User: The target is a DUF2795 domain-containing protein from Halobacteriales: MPQQIDLAAVEAALEDLSYPVLRPDAATEFAHCTLVLDDGEANLGQLISETDSDAFDSAAALRTELDEALAKDGVDAT

The starting design is a 70-residue minibinder: SRKDKLRRLYLFFSRRGGISEEEAERVVDEVLASDLSLEEKIDALAEEQKKAGVSEEMQERSYRLMRKLA

Modelled complex:
């Protein structure tokens, strides 16, 4: 489902997945979801595909890894 | 469904553990078609990964996730 969300809404959106979930399946579920950031946009499915774990037990676990991926990309890009 | 999720979890971890796609699909489809309870199916699939020589680390990760379906 196409939609735009900000970081504050991410965990609530991730709760719509049925856990446990494989990383590629989670990425597919959000392939049409745009994450709106202060300085741009990102595809949520793509960001999920860039996380480290193969699968996630909960929305909180996935959100934690998503935040880590965003932080690493920002640090590495700058 | 929980059976679909179990199938996807088994295939994912079995292929990373070195089981061929064809063998993993044969095993999981056979187990899922059985009359076993969900918990019994999880245990049967975990035993198949052990018998196939999947590393203990991969077995533990796979089992932990499959158990969350029960």
């Amino acid at each position: 489902m196409p939609q735009q969300i900000d970081l504050a809404a991410v965990e609530a959106a991730l709760e719509d997945l049925s856990y446990p979930v494989l990383r590629p399946d989670a990425a597919t579920e959000f392939a049409h979801c745009t994450l709106v950031l202060d300085d741009g946009e990102a595809n949520l499915g793509q960001l999920i595909s860039e996380t480290d774990s193969d699968a996630f037990d909960s929305a909180a676990a996935l959100r934690t890894e998503l935040d880590e991926a965003l932080a690493k990309d920002g640090v590495d890009a700058t | 469904s929980r059976k679909d999720k179990l199938r996807r979890l088994y295939l994912f971890f079995s292929r990373r553990g070195g089981i061929s796609e064809e063998e993993a699909e044969r095993v999981v489809d056979e187990v899922l078609a059985s009359d076993l309870s969900l918990e019994e199916k999880i245990d049967a699939l975990a035993e198949e990964q052990k018998k196939a020589g999947v590393s203990e680390e991969m077995q533990e990760r796979s089992y932990r996730l499959m158990r969350k379906l029960a």

How does it sit on the target?

Reply: All the structures and effects here come from a prediction model, not from measurement, and real binding may differ.

The binder lays helices 1 and 4 against the target around Pro20 and Asp54. On helix 1, Lys5 hydrogen-bonds to the backbone of target Ser18 and Pro20, and Arg8 forms a salt bridge with Asp25. Binder Leu9 rests on Leu22, and Phe12 on Leu22, Pro24 and Asp54. Binder Arg16 pairs with Asp54 but lies near the target's positive Arg23.

On helix 4, Arg61 and Arg64 form salt bridges with target Asp54 and Asp57, respectively. Binder Leu65 touches Ala55, Lys68 lies against Pro20 and Asp57, and Leu69 also meets Pro20.

User: What does the first trial, R61K/L65F, do to the contacts with target Asp54 and Ala55?

Reply: The pair is expected to help, and this design becomes the template, the best so far and the base for further changes. Lys61 only grazes Asp54, while Phe65 spreads over target Pro20, Ala55, Phe56 and Asp57. The ring's broader packing probably outweighs the lost salt bridge, though the trial does not separate the changes.

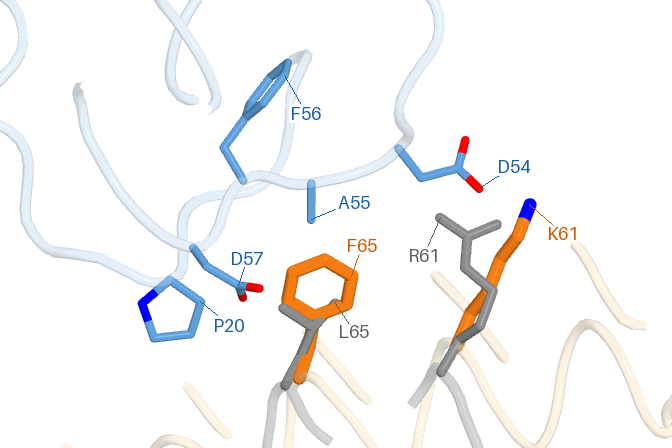
R61K/L65F is shown with old side chains in gray, new ones in orange, and target Pro20, Asp54, Ala55, Phe56 and Asp57 in blue. Dashes in these pictures mark polar contacts in a single prediction; the discussion ignores those that don't recur across predictions.

User: In the template, binder Phe13 leans on target Asp54. What about F13N?

Reply: This is expected to be a far weaker binder, with no reliable placement on the target. Asparagine is smaller and polar, so it may remove packing that supports helix 1 as well as the interface.

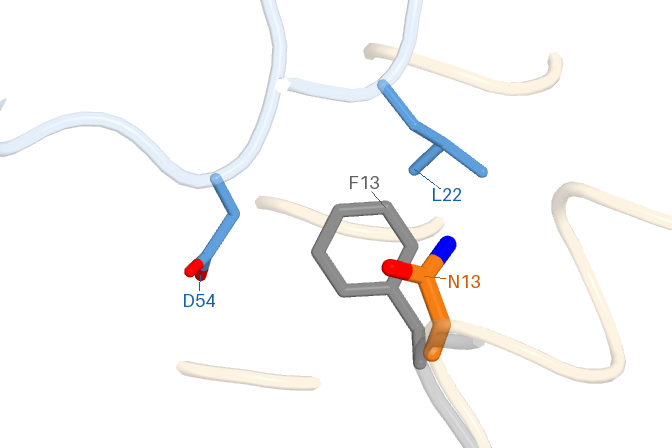
F13N is overlaid on the template's pose, beside target Leu22 and Asp54.

User: Binder Arg8 touches Leu22 and pairs with Asp25, while Lys68 touches Pro20. How does R8H/K68H fare?

Reply: It is expected to hurt badly, and the binding arrangement becomes uncertain. Histidine is shorter and mostly uncharged, so it probably cannot maintain the salt bridge to target Asp25, but either change could be responsible.

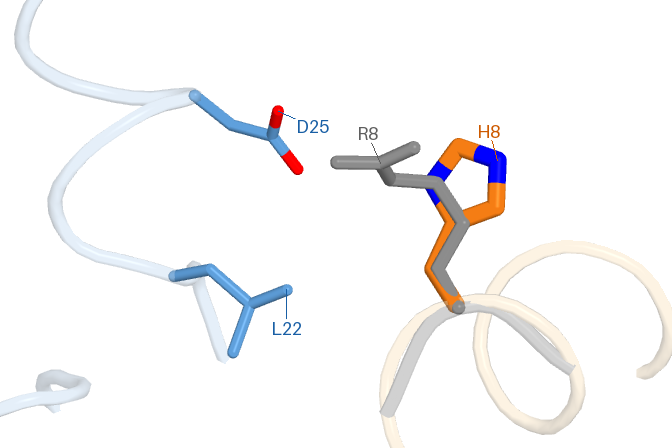
R8H is shown with target Leu22 and Asp25.

User: And L69M, where the binder's leucine rests on target Pro20?

Reply: Binding is expected to stay about the same, so the template keeps Leu69. Methionine also rests on Pro20, suggesting that either nonpolar side chain suits the proline ring. Elsewhere, binder Arg64 loses its salt bridge to Asp57.

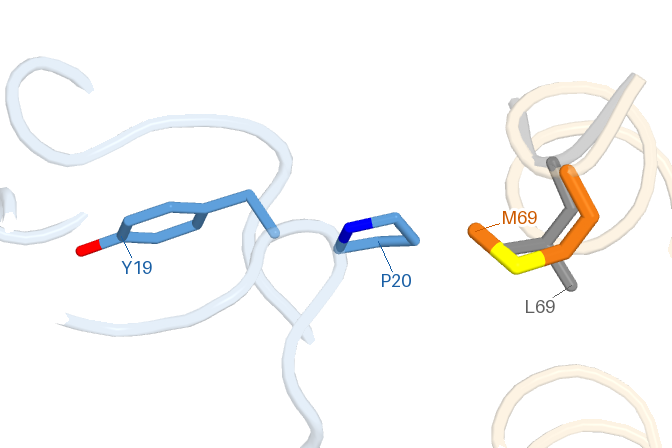
L69M appears beside target Tyr19 and Pro20.

User: K5N/F13Y changes the lysine bonded to the target backbone at Ser18 and Pro20, and the ring against Asp54. What happens?

Reply: The variant is expected to be a weaker binder, and its position on the target is unclear. Asparagine may be too short for those hydrogen bonds, or tyrosine's hydroxyl may fit poorly. Neither change is kept.

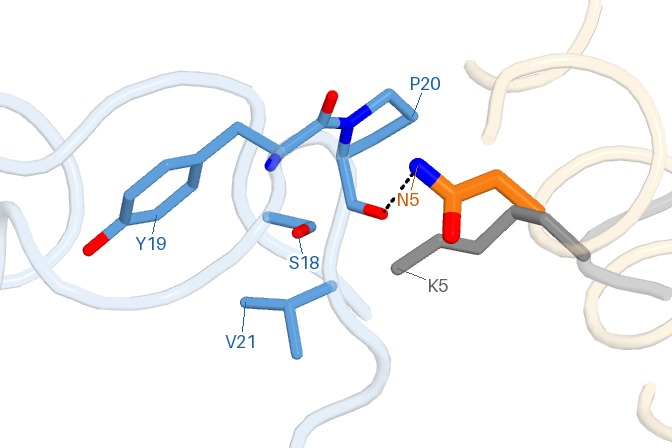
K5N is shown with target Ser18, Tyr19, Pro20 and Val21.

User: Binder Arg16 pairs with Asp54 near Arg23, and Phe65 covers Pro20 and Ala55 through Asp57. What does R16P/F65M do?

Reply: It is expected to make little difference, and the template stands. Pro16 has no lasting contact with the target, while Met65 reaches the same residues as the ring. Binder Lys68 takes over from Arg64 in pairing with Asp57. Methionine seems a workable hydrophobic substitute, and losing Arg16's attraction to Asp54 may be offset by losing its repulsion from Arg23.

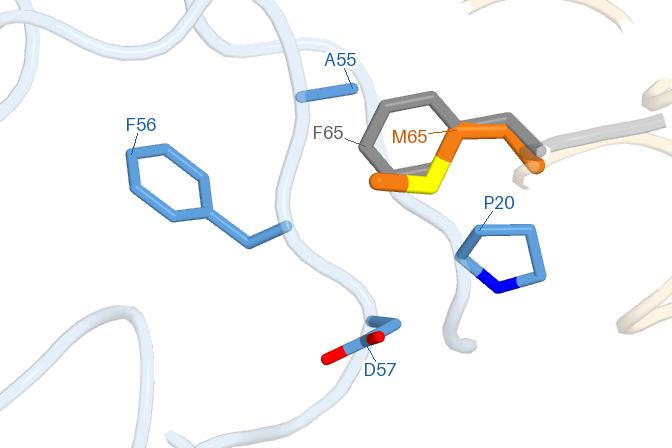
F65M faces target Pro20, Ala55, Phe56 and Asp57.

User: What about F12I/L69R? Binder Phe12 meets Leu22, Pro24 and Asp54, and Leu69 meets Pro20.

Reply: Together they are expected to hurt greatly, leaving no dependable model of the complex. A charged arginine may suit target Pro20 poorly, and isoleucine reshapes the packing at position 12, but the loss cannot be assigned to either alone.

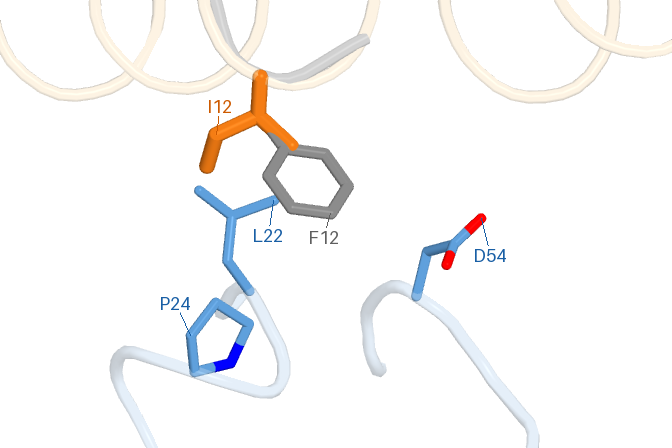
F12I is superimposed on the template's pose near target Leu22, Pro24 and Asp54.

User: F12A/F65Q replaces that same Phe12 and the ring over target Pro20 and Ala55 through Asp57. What is the result?

Reply: A much weaker binder is expected, with no clear way of sitting on the target. Alanine offers little surface and glutamine is polar, so lost hydrophobic packing on either helix could explain it.

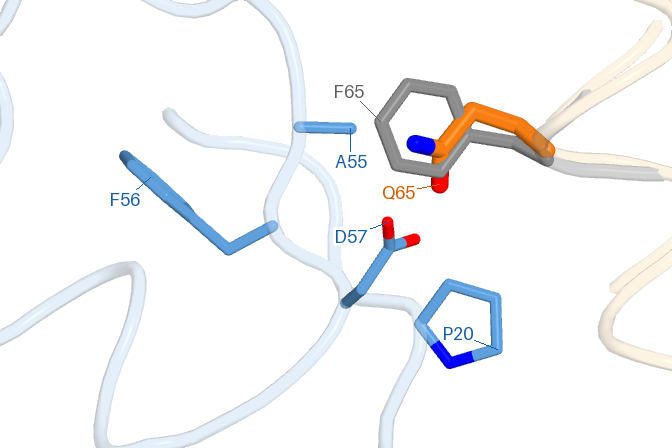
F65Q is placed in the template's pose beside target Pro20, Ala55, Phe56 and Asp57.

User: Binder Lys68 lies against target Pro20. Does K68Y help or hurt?

Reply: It is expected to hurt severely, and no trustworthy contacts emerge to explain why. One possibility is that a rigid aromatic ring cannot fit where lysine's flexible chain lies.

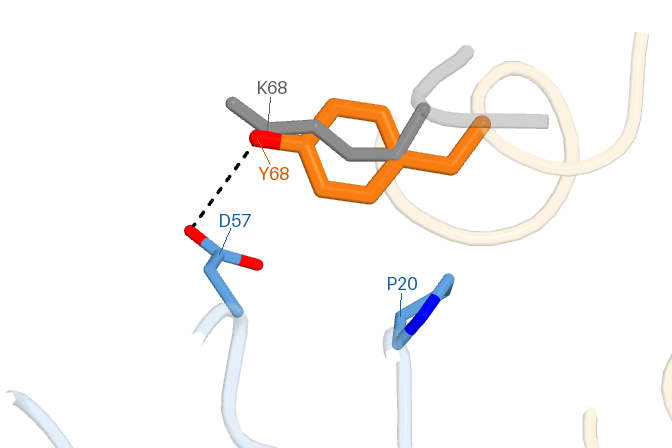
K68Y is shown near target Pro20 and Asp57.

User: What about R64N, at the binder arginine that pairs with target Asp57?

Reply: The change is expected to be roughly neutral and is not carried forward. Asn64 makes no consistent target contact, which suggests that this salt bridge adds little, as is common for charge pairs exposed to water.

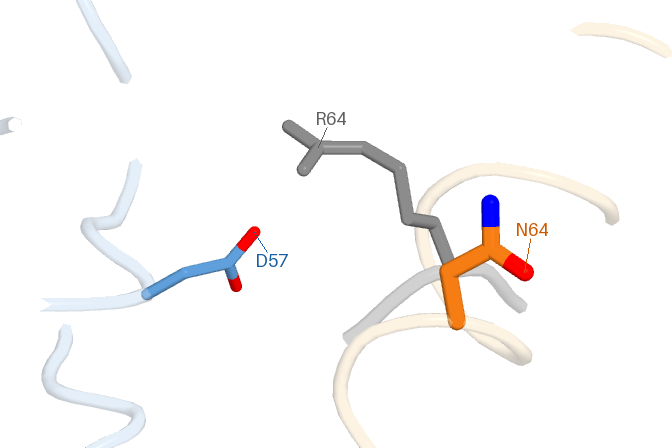
R64N appears with target Asp57.

User: Binder Leu9 rests on Leu22, and Phe65 still covers the patch around Ala55. How does L9I/F65E do?

Reply: It is expected to be a far weaker binder, and its placement is unresolved. Glutamate would put a negative charge near target Asp57 while removing the ring's packing. Isoleucine's different branching may also contribute.

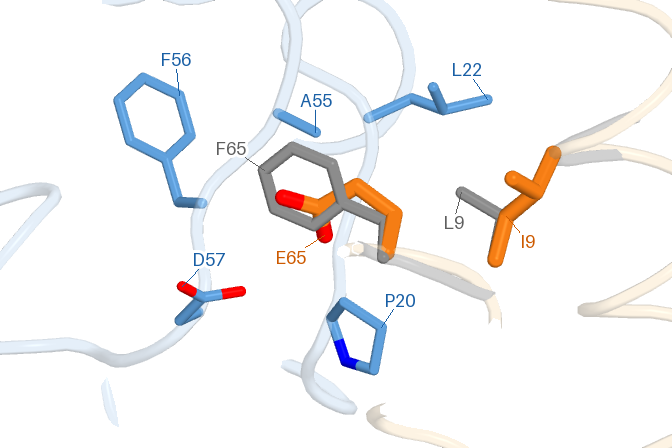
L9I/F65E is overlaid on the template's pose with target Pro20, Leu22, Ala55, Phe56 and Asp57.

User: And F65Q alone, over that same patch?

Reply: It is expected to hurt greatly, again without a convincing bound arrangement. Glutamine is close to methionine in size, so its polarity is the likely problem. This change is enough to account for the F12A/F65Q result, which leaves the effect of Ala12 unknown.

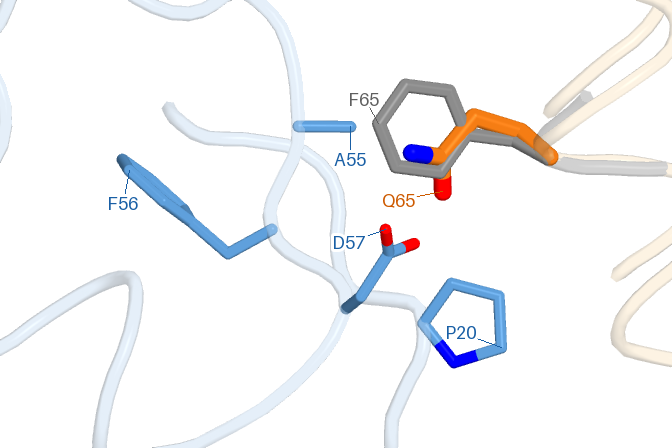
F65Q alone is set in the template's pose against target Pro20, Ala55, Phe56 and Asp57.

User: Binder Arg16 lies against Asp54 and pairs with it, close to target Arg23. What does R16K do?

Reply: This is expected to be a stronger binder, and it becomes the template. Lys16 keeps both the packing and the salt bridge with Asp54 but no longer sits close to Arg23. It may preserve the attraction with less repulsion, at least in this template.

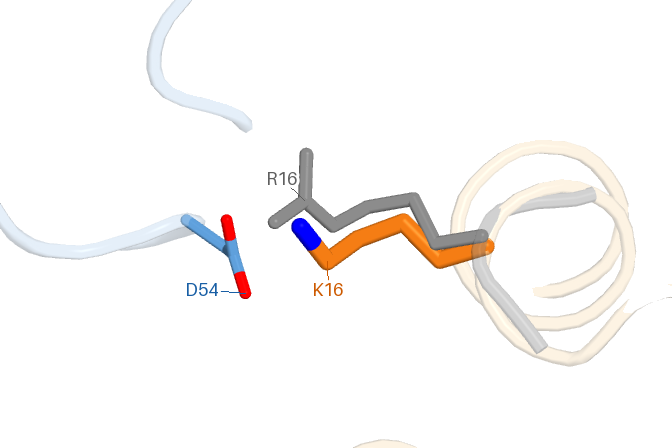
R16K is shown beside target Asp54.

User: What about F13L, at the binder ring touching target Asp54?

Reply: It is expected to hurt badly, and the binder cannot be placed with confidence. Since nonpolar leucine fares poorly just as asparagine does, position 13 probably depends on phenylalanine's size and flat shape.

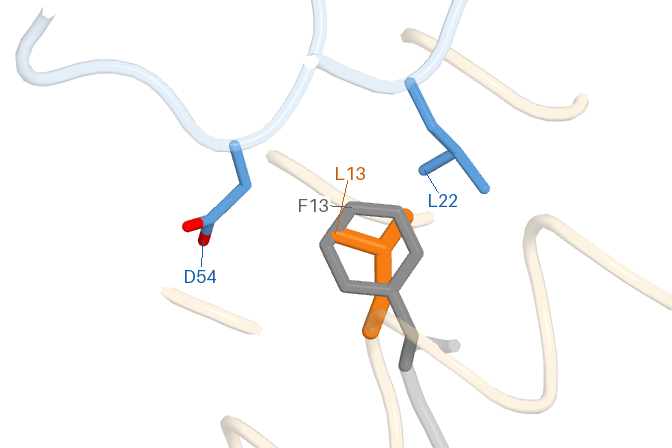
F13L appears with target Leu22 and Asp54.

User: Binder Phe12 contacts Leu22, Pro24 and Asp54. How does F12V fare?

Reply: It is expected to help, and Val12 joins the template. Valine itself touches only Asp54, but binder Arg8 gains packing against Leu22, and Leu9 against Pro20. Meanwhile, binder Lys5 stops packing against Ser18, and Phe13 leaves Asp54. The smaller side chain may let helix 1 settle into a better fit.

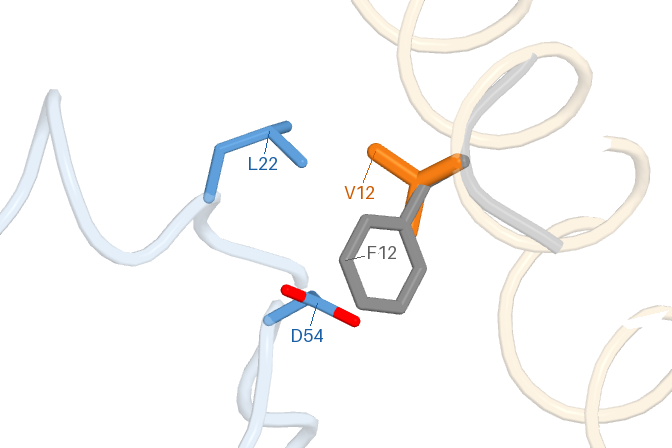
F12V is shown near target Leu22 and Asp54, with the previous binder overlaid on the new pose.

User: Binder Lys16 touches and pairs with Asp54, and Lys68 now lies against Pro20 and Asp57. What about K16R/K68L?

Reply: A stronger binder is expected, so both changes enter the template. Arg16 keeps the salt bridge without the packing, Leu68 touches Pro20 and Asp57, and binder Val12 gains contact with Leu22. Leucine may offer the proline a better nonpolar surface, though its effect cannot be separated from the return to arginine.

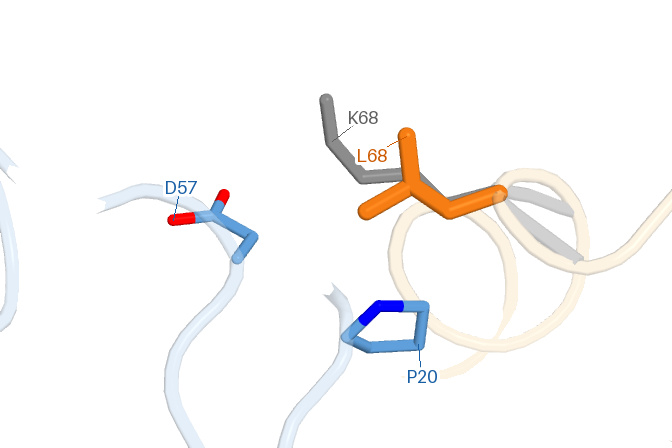
K68L is shown beside target Pro20 and Asp57.

User: In this template, binder Phe65 rests on Ala55, Phe56 and Asp57. What does F65S do?

Reply: It is expected to hurt severely, with no reliable bound structure, so Phe65 stays. A small, polar serine probably leaves that patch uncovered.

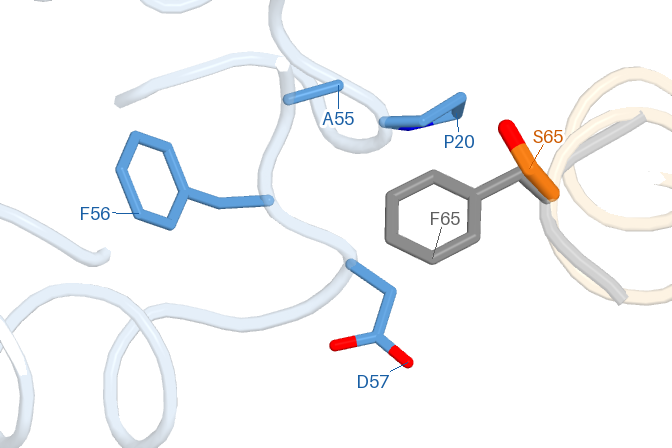
F65S is superimposed on the template's pose with target Pro20, Ala55, Phe56 and Asp57.

User: Which design is best overall?

Reply: It is the template reached with K16R/K68L: SRKDKLRRLYLVFSRRGGISEEEAERVVDEVLASDLSLEEKIDALAEEQKKAGVSEEMQEKSYRFMRLLA

It differs from the start by F12V/R61K/L65F/K68L, has a confidently predicted interface, and is expected to be a far stronger binder.

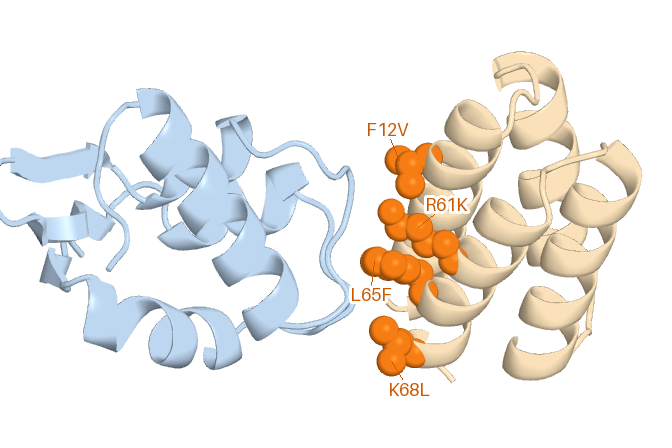
The final complex shows the target in pale blue and the binder in pale orange, with side chains that differ from the start as orange spheres.

User: What does this target want from a binder?

Reply: The predictions favor nonpolar packing over target Pro20, Leu22 and Ala55 through Asp57, with positive side chains nearby. On binder helix 4, that means a large hydrophobic residue at 65, phenylalanine or perhaps methionine, with leucine at 68 and leucine or methionine at 69. The salt bridge from Arg64 appears dispensable.

On helix 1, they favor valine over phenylalanine at 12, and phenylalanine at 13, which may support the fold since it ends up without a target contact. Lysine or arginine at 16 can pair with target Asp54. The best design also retains Lys5 for the target backbone, Arg8 for Asp25, and Leu9 for Pro20 and Leu22, although no trial changes these individually.

The predictions argue against polar residues at binder position 65, asparagine or leucine at 13, and tyrosine at 68. With less certainty, because these changes come in pairs, they also discourage shortening Lys5 or Arg8 and placing a charge at 69.